# Recognizing CheW with a helical minibinder

A binder that covers a protein surface must fit its hydrocarbon patches while compensating any polar group it cuts off from water. This site on CheW, a bacterial chemotaxis protein, poses both problems, with leucines and valines lying among charged side chains and exposed backbone.

CheW sequence: MQTAEAKQQERHIVVFRLNGTLFALDIRNVQEIVQQSDIVQVPGAPLFILGIVNLRGRIMAVVDTKRLLGIGATPADKALVMVTQLGEHLVGFTVDAVEQVARITPDMVEPIGDLVTPEEARRLEGVLKLDGRLVLLLDATRLIDEETVVAAMAS

Starting binder, 64 residues: PPRFFEEDSEESREYLEAMFEVYIIYQLLGEKGKKLLKRFGYTKEEIEELLEDGEEYYSYKANQ

Predicted structure:
Amino acid sequence: MQTAEAKQQERHIVVFRLNGTLFALDIRNVQEIVQQSDIVQVPGAPLFILGIVNLRGRIMAVVDTKRLLGIGATPADKALVMVTQLGEHLVGFTVDAVEQVARITPDMVEPIGDLVTPEEARRLEGVLKLDGRLVLLLDATRLIDEETVVAAMAS
Amino acid sequence: PPRFFEEDSEESREYLEAMFEVYIIYQLLGEKGKKLLKRFGYTKEEIEELLEDGEEYYSYKANQ
Repeated sequence: MQTAEAKQQERHIVVFRLNGTLFALDIRNVQEIVQQSDIVQVPGAPLFILGIVNLRGRIMAVVDTKRLLGIGATPADKALVMVTQLGEHLVGFTVDAVEQVARITPDMVEPIGDLVTPEEARRLEGVLKLDGRLVLLLDATRLIDEETVVAAMAS
Repeated sequence: PPRFFEEDSEESREYLEAMFEVYIIYQLLGEKGKKLLKRFGYTKEEIEELLEDGEEYYSYKANQ
């Protein structure tokens, strides 16, 4: 029994590419997408922290998403970055390209909780299929803890 | 270079996409990723082939 309200519980996701594979974040977590250069390295930060930038007066930590996920590394000289907010802090996640904004419903997302540890499930909300391709839906608020971002900003 | 780098066709593009999916999901989830891929219709043989090709592809890219 489907109601009009059930059909209206749609989400929009930003689909992006890392190493030829499709990932997504909920659009509500993405403030903008910008090209970044002049990233200032933070001594002592984890390798997946490329550094920090000043984005129009606010300091943003730039995260190498490939390193964070353990699937490679992003060249540091110039990066396409999805800007998100974690608490009161800006966090930018590098991507290879942004593919589209897609509308999805909850039933499209294959849950993975029976396949993964709780720690793995923190970052990966689930998997869905769009136009014949798998899309790995990430939870932007659980990709990096706030303490790591705060430490990078304090340096 | 691996054979799939030299083709520019819809079949070659689809193969690379499958290879990327399989390789990256395996890197993220390990053996649990194979179970997930089987849920989406990949056979054991396809997964093994695509993982081998993915390893070759990313090794080649790392040396460029």

All structures and binding effects described here are computed, not measured. Each candidate is compared with the current lead, initially the starting binder. Target residues are introduced with "CheW"; all others belong to the binder.

## L29R and F40L

L29 in helix 1 rests on CheW L124, and F40 in helix 2 covers CheW E110, V127 and L134. The pair is predicted to impair binding, and no reliable pose emerges. Either a charge beside leucine or the loss of the ring could be responsible.

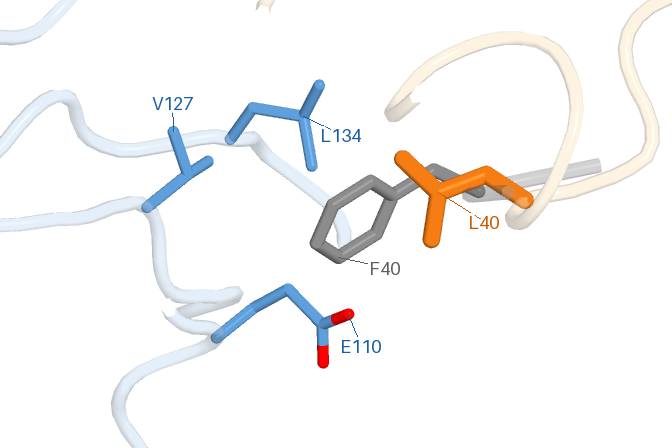
F40L near CheW E110, V127 and L134, overlaid on the earlier pose, with the old side chain gray, the new one orange and target residues blue. Dashes in these pictures mark polar contacts in a single prediction; a bond that most other predictions lack is treated as absent in the text.

## L37I

L37 in helix 2 only grazes CheW L134. With isoleucine, the modelled interface deteriorates and the binder's placement becomes uncertain. So marginal a contact explains little, though branching near the backbone may disturb the helix.

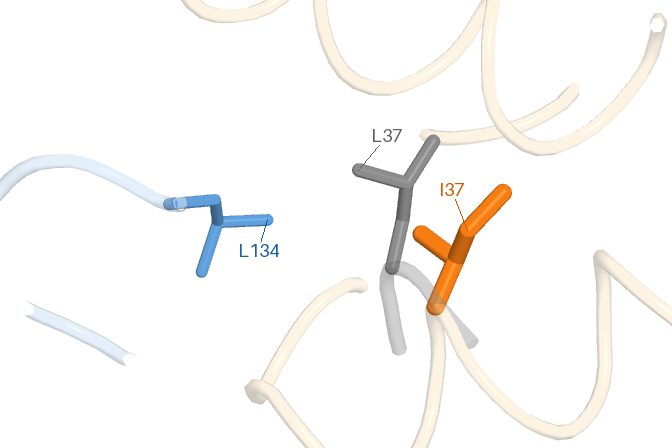
L37I beside CheW L134.

## E17N and F20Q

In helix 1, E17 forms a salt bridge with CheW R133, while F20 lies against CheW G20 and makes a backbone hydrogen bond with CheW T21. These mutations are predicted to improve binding, and the candidate becomes the current lead. N17 still touches the arginine without the bridge, and Q20 preserves its predecessor's contacts. The contacts leave the gain unexplained, although glutamine may suit this polar edge better than a ring.

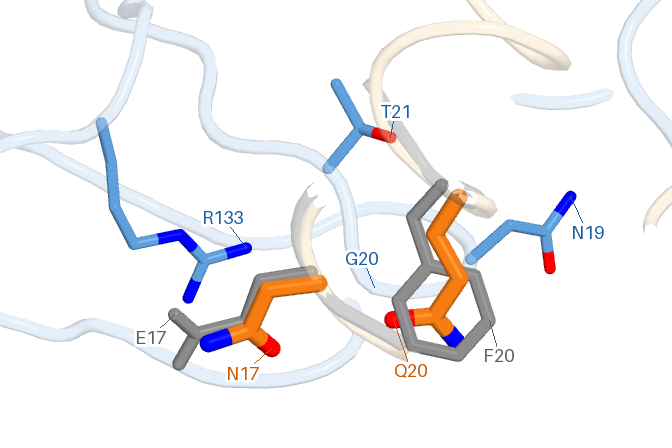
F20Q and E17N with CheW N19, G20, T21 and R133.

## Q20H and K32Y

Q20 meets CheW G20 and T21. K32 in helix 2 lies along CheW L115 and V116 and pairs with CheW E120. The modelled interface deteriorates sharply, leaving no dependable pose. Tyrosine cannot replace lysine's salt bridge, but histidine may share the blame.

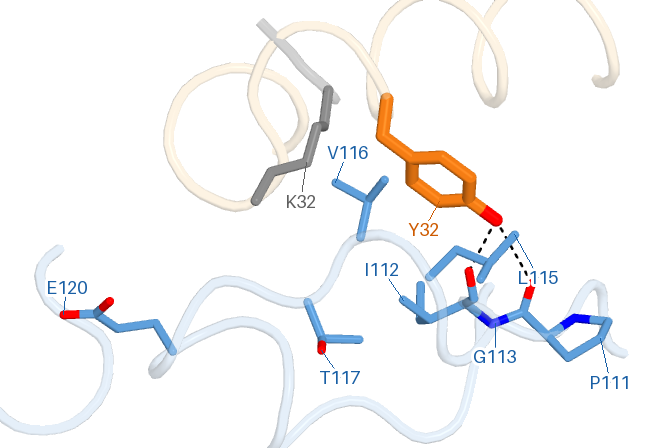
K32Y near CheW L115, V116 and E120.

## R39K

R39 in helix 2 forms salt bridges with CheW E110 and D114 and leans on CheW L115. Lysine is predicted to impair binding. It retains only the bridge to CheW E110, suggesting that arginine's longer reach and broad guanidinium group matter beyond charge alone.

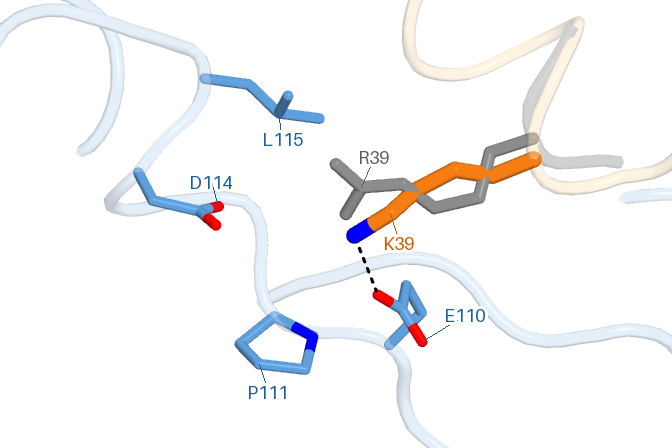
R39K with CheW E110, D114 and L115.

## E21G and F40M

E21 in helix 1 touches CheW L134 and hydrogen-bonds to its backbone, while F40 covers CheW E110, V127 and L134. Together the mutations are predicted to impair binding severely. G21 makes only glancing contact, M40 trades CheW L134 for CheW L128 and K129, and L28 leaves CheW F23 and I71. New hydrogen bonds from N17 and Q20 apparently cannot compensate, and glycine may also loosen the helix.

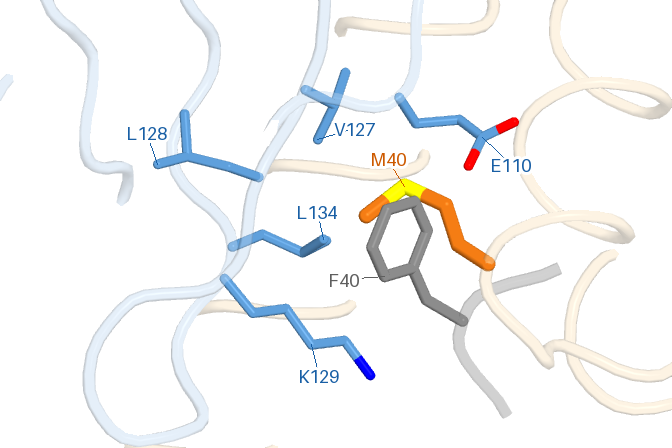
F40M with CheW E110, V127, L128, K129 and L134.

## K32T and Y58P

K32 pairs with CheW E120, and Y58 in helix 3 hydrogen-bonds to the backbone of CheW N19. The modelled interface deteriorates greatly, and the binder finds no convincing position. Threonine lacks the charge, while proline lacks the hydroxyl and tends to break helices, so either could contribute.

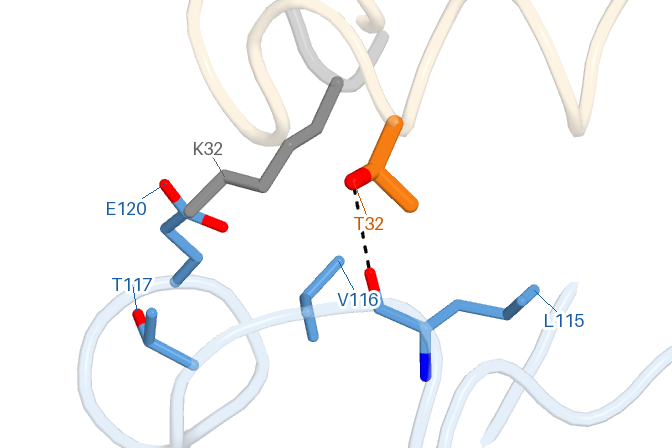
K32T near CheW L115, V116 and E120.

## F40H

F40 sets a nonpolar ring against CheW V127, L134 and the acidic CheW E110. Histidine is predicted to improve binding and is carried forward. H40 hydrogen-bonds to CheW E110 and contacts CheW K129 and L134, although L28 loses CheW F23. The imidazole probably suits this mixed surface because it is both flat and able to satisfy a carboxylate.

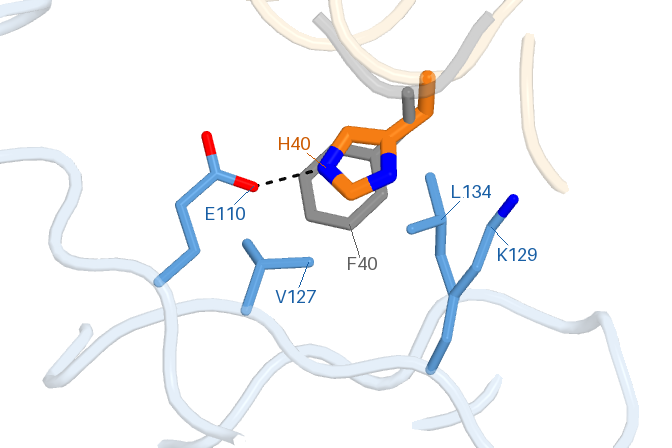
F40H with CheW E110, V127, K129 and L134.

## E21D, I25L and L36M

E21 bonds to the backbone of CheW L134, I25 in helix 1 brushes CheW L134 and L136, and L36 in helix 2 sits on CheW L115 and V127. The predicted result is a large loss of binding. D21 pairs with CheW R133, L25 meets CheW L136, and M36 shifts toward CheW E110 and I112. Positions 35, 36 and 39 all lose CheW L115, which may outweigh the new contacts.

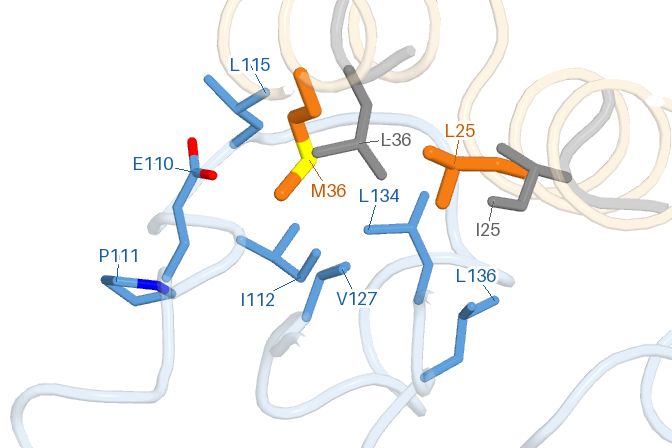
L36M and I25L with CheW I112, L115, V127 and L136.

## I24F

I24 in helix 1 nestles among CheW N19, T21, F23 and I71. Phenylalanine is predicted to impair binding substantially. It touches only CheW N19 and G20, and the hydrogen bonds of Q20 and Y58 disappear. The ring seems too bulky for this recess and probably displaces its neighbors.

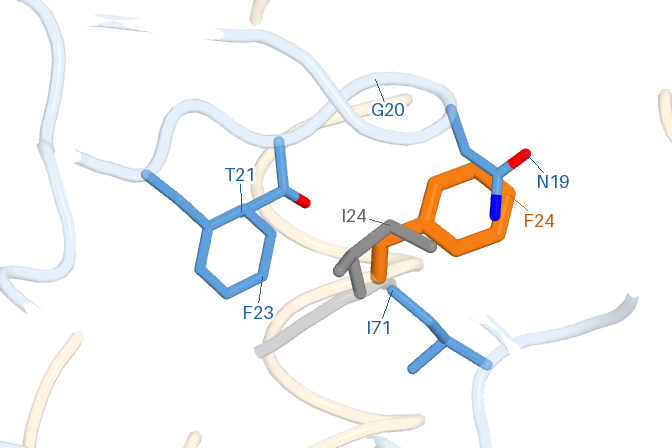
I24F with CheW N19, G20, T21, F23 and I71.

## I25L and K61L

I25 lightly touches CheW L134 and L136, while K61 in helix 3 has no lasting target contact. The modelled interface deteriorates markedly. L25 settles against CheW L136 and L61 stays unengaged, so the contacts do not account for the loss.

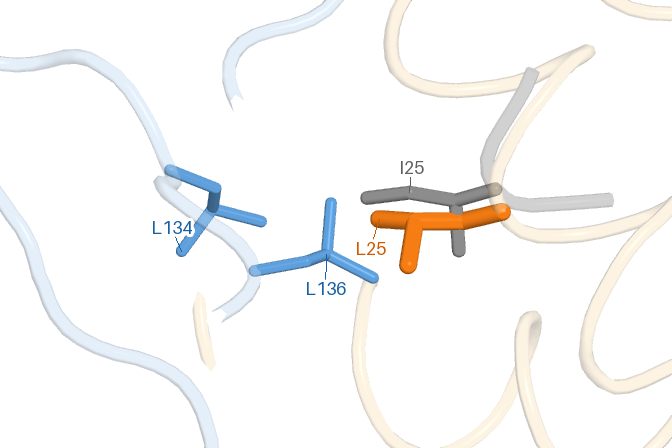
I25L beside CheW L134 and L136.

## E21D, I24T and E46Q

E21 engages CheW L134, I24 fills the recess by CheW T21 and F23, and E46 in helix 3 makes no consistent contact. The modelled interface improves, making this candidate the current lead. D21 pairs with CheW R133, and both D21 and T24 hydrogen-bond to CheW T21. T24 still packs against CheW F23 and I71, while Q46 remains free of the target. A compact polar network plausibly explains the gain, but no single mutation can be credited, and E21D also appeared in an earlier, unfavorable combination.

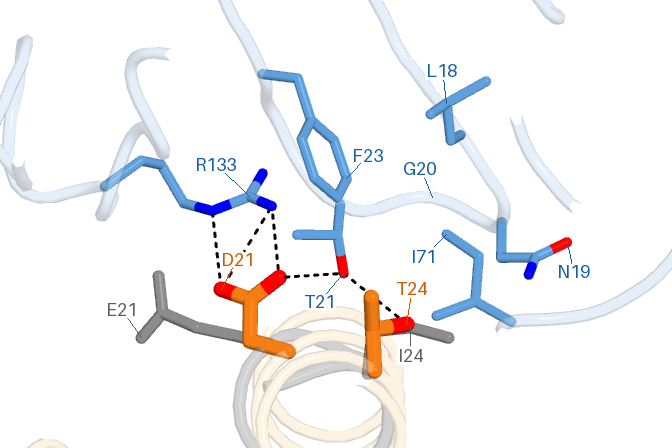
I24T and E21D with CheW T21, F23, I71 and R133.

## R39K and H40F

R39 bridges CheW E110 and D114, and H40 hydrogen-bonds to CheW E110. Changing both is predicted to impair binding strongly. K39 loses CheW D114 and L115, F40 packs broadly without the hydrogen bond, and D21 loses its bond to CheW T21. Extra packing appears a poor substitute for these polar links.

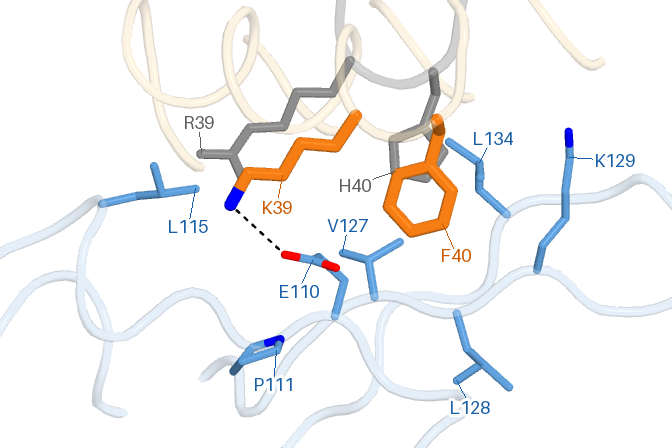
H40F and R39K with CheW E110, L115, V127 and K129.

## L36M and R39K

L36 and R39 both rest on CheW L115, and R39 also pairs with CheW E110 and D114. Here the modelled interface deteriorates. M36 keeps only CheW V127 and K39 only CheW E110, while K35 loses CheW L115 and K32 its salt bridge. Helix 2 seems to loosen its hold, though R39K alone was already unfavorable.

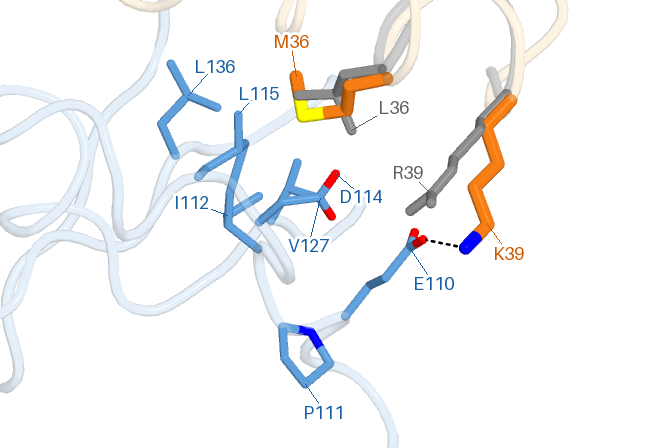
L36M and R39K with CheW E110, D114, L115 and V127.

## H40F and E56A

H40 bonds to CheW E110, whereas E56 in helix 3 has no stable target contact. Predicted binding falls steeply. F40 packs without that bond, A56 remains unengaged, and D21 again loses its bond to CheW T21. The missing imidazole is the likelier cause, although an indirect effect of alanine is possible.

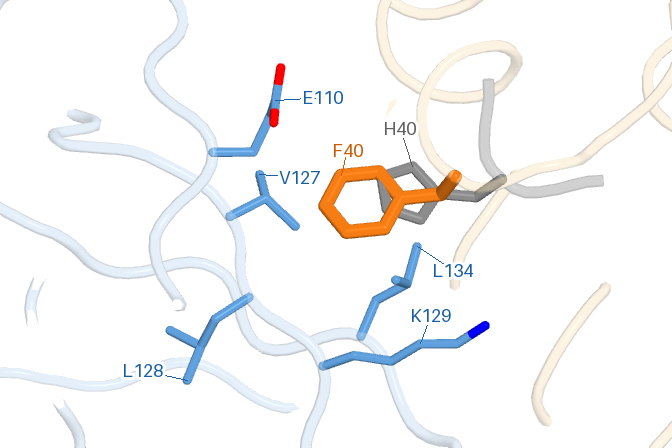
H40F with CheW E110, V127, L128 and L134.

## L28I and H40F

L28 in helix 1 touches CheW L69, and H40 contacts CheW E110, K129 and L134. This combination is predicted to impair binding. I28 turns to CheW F23 and I71, while the hydrogen bonds from positions 40 and 21 vanish. Their recurring loss points to H40F without clearing L28I.

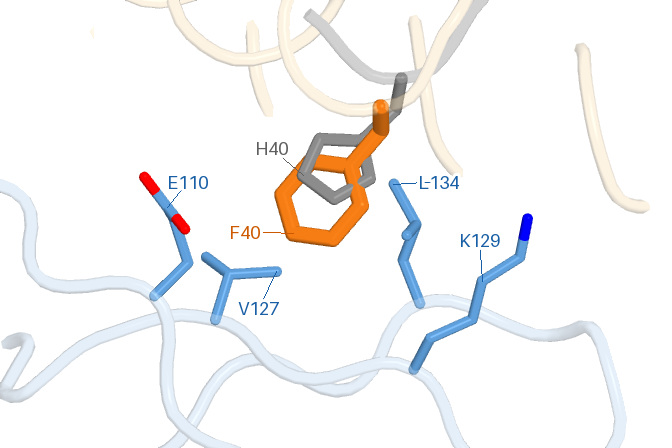
H40F with CheW E110, V127, K129 and L134.

## I25L and L28I

I25 skims CheW L134 and L136, and L28 rests on CheW L69. With the isomers exchanged, the modelled interface deteriorates. L25 meets CheW L136, and I28 gives up CheW L69 for CheW F23 and I71. The contacts offer no clear cause, but shape may matter even when hydrophobicity is preserved.

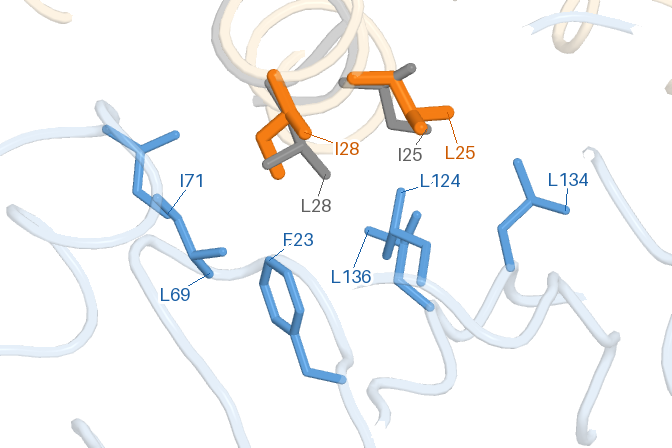
L28I and I25L with CheW F23, L69, I71 and L136.

## What CheW asks of a binder

The best design carries E17N, F20Q, E21D, I24T, F40H and E46Q. Its interface is modelled with confidence, and it is predicted to bind far better than the starting binder.

Final sequence: PPRFFEEDSEESREYLNAMQDVYTIYQLLGEKGKKLLKRHGYTKEQIEELLEDGEEYYSYKANQ

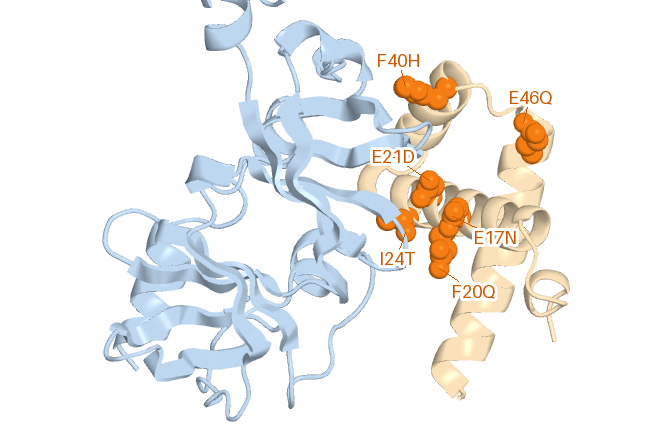
The final complex, with CheW pale blue, the binder pale orange and the side chains changed from the start as orange spheres.

On helix 1, the predictions favor polar residues at 17 and 20, an aspartate at 21 facing CheW R133, and a threonine at 24 that bonds to CheW T21 while touching CheW F23 and I71. These preferences come from combined mutations. L28 and L29 supply hydrophobic contact with CheW L69 and L124.

On helix 2, they favor leucine at 36 and long basic side chains at 32, 35 and 39, all covering CheW L115. K32 also pairs with CheW E120, and R39 with CheW E110 and D114. Histidine at 40 adds a hydrogen bond to CheW E110, while Y58 links helix 3 to the backbone of CheW N19.

The clearest changes to avoid, each predicted to be harmful on its own, are phenylalanine at 24, isoleucine at 37 and lysine at 39. Leucine at 25, methionine at 36 and a return to phenylalanine at 40 fare poorly in every combination modelled.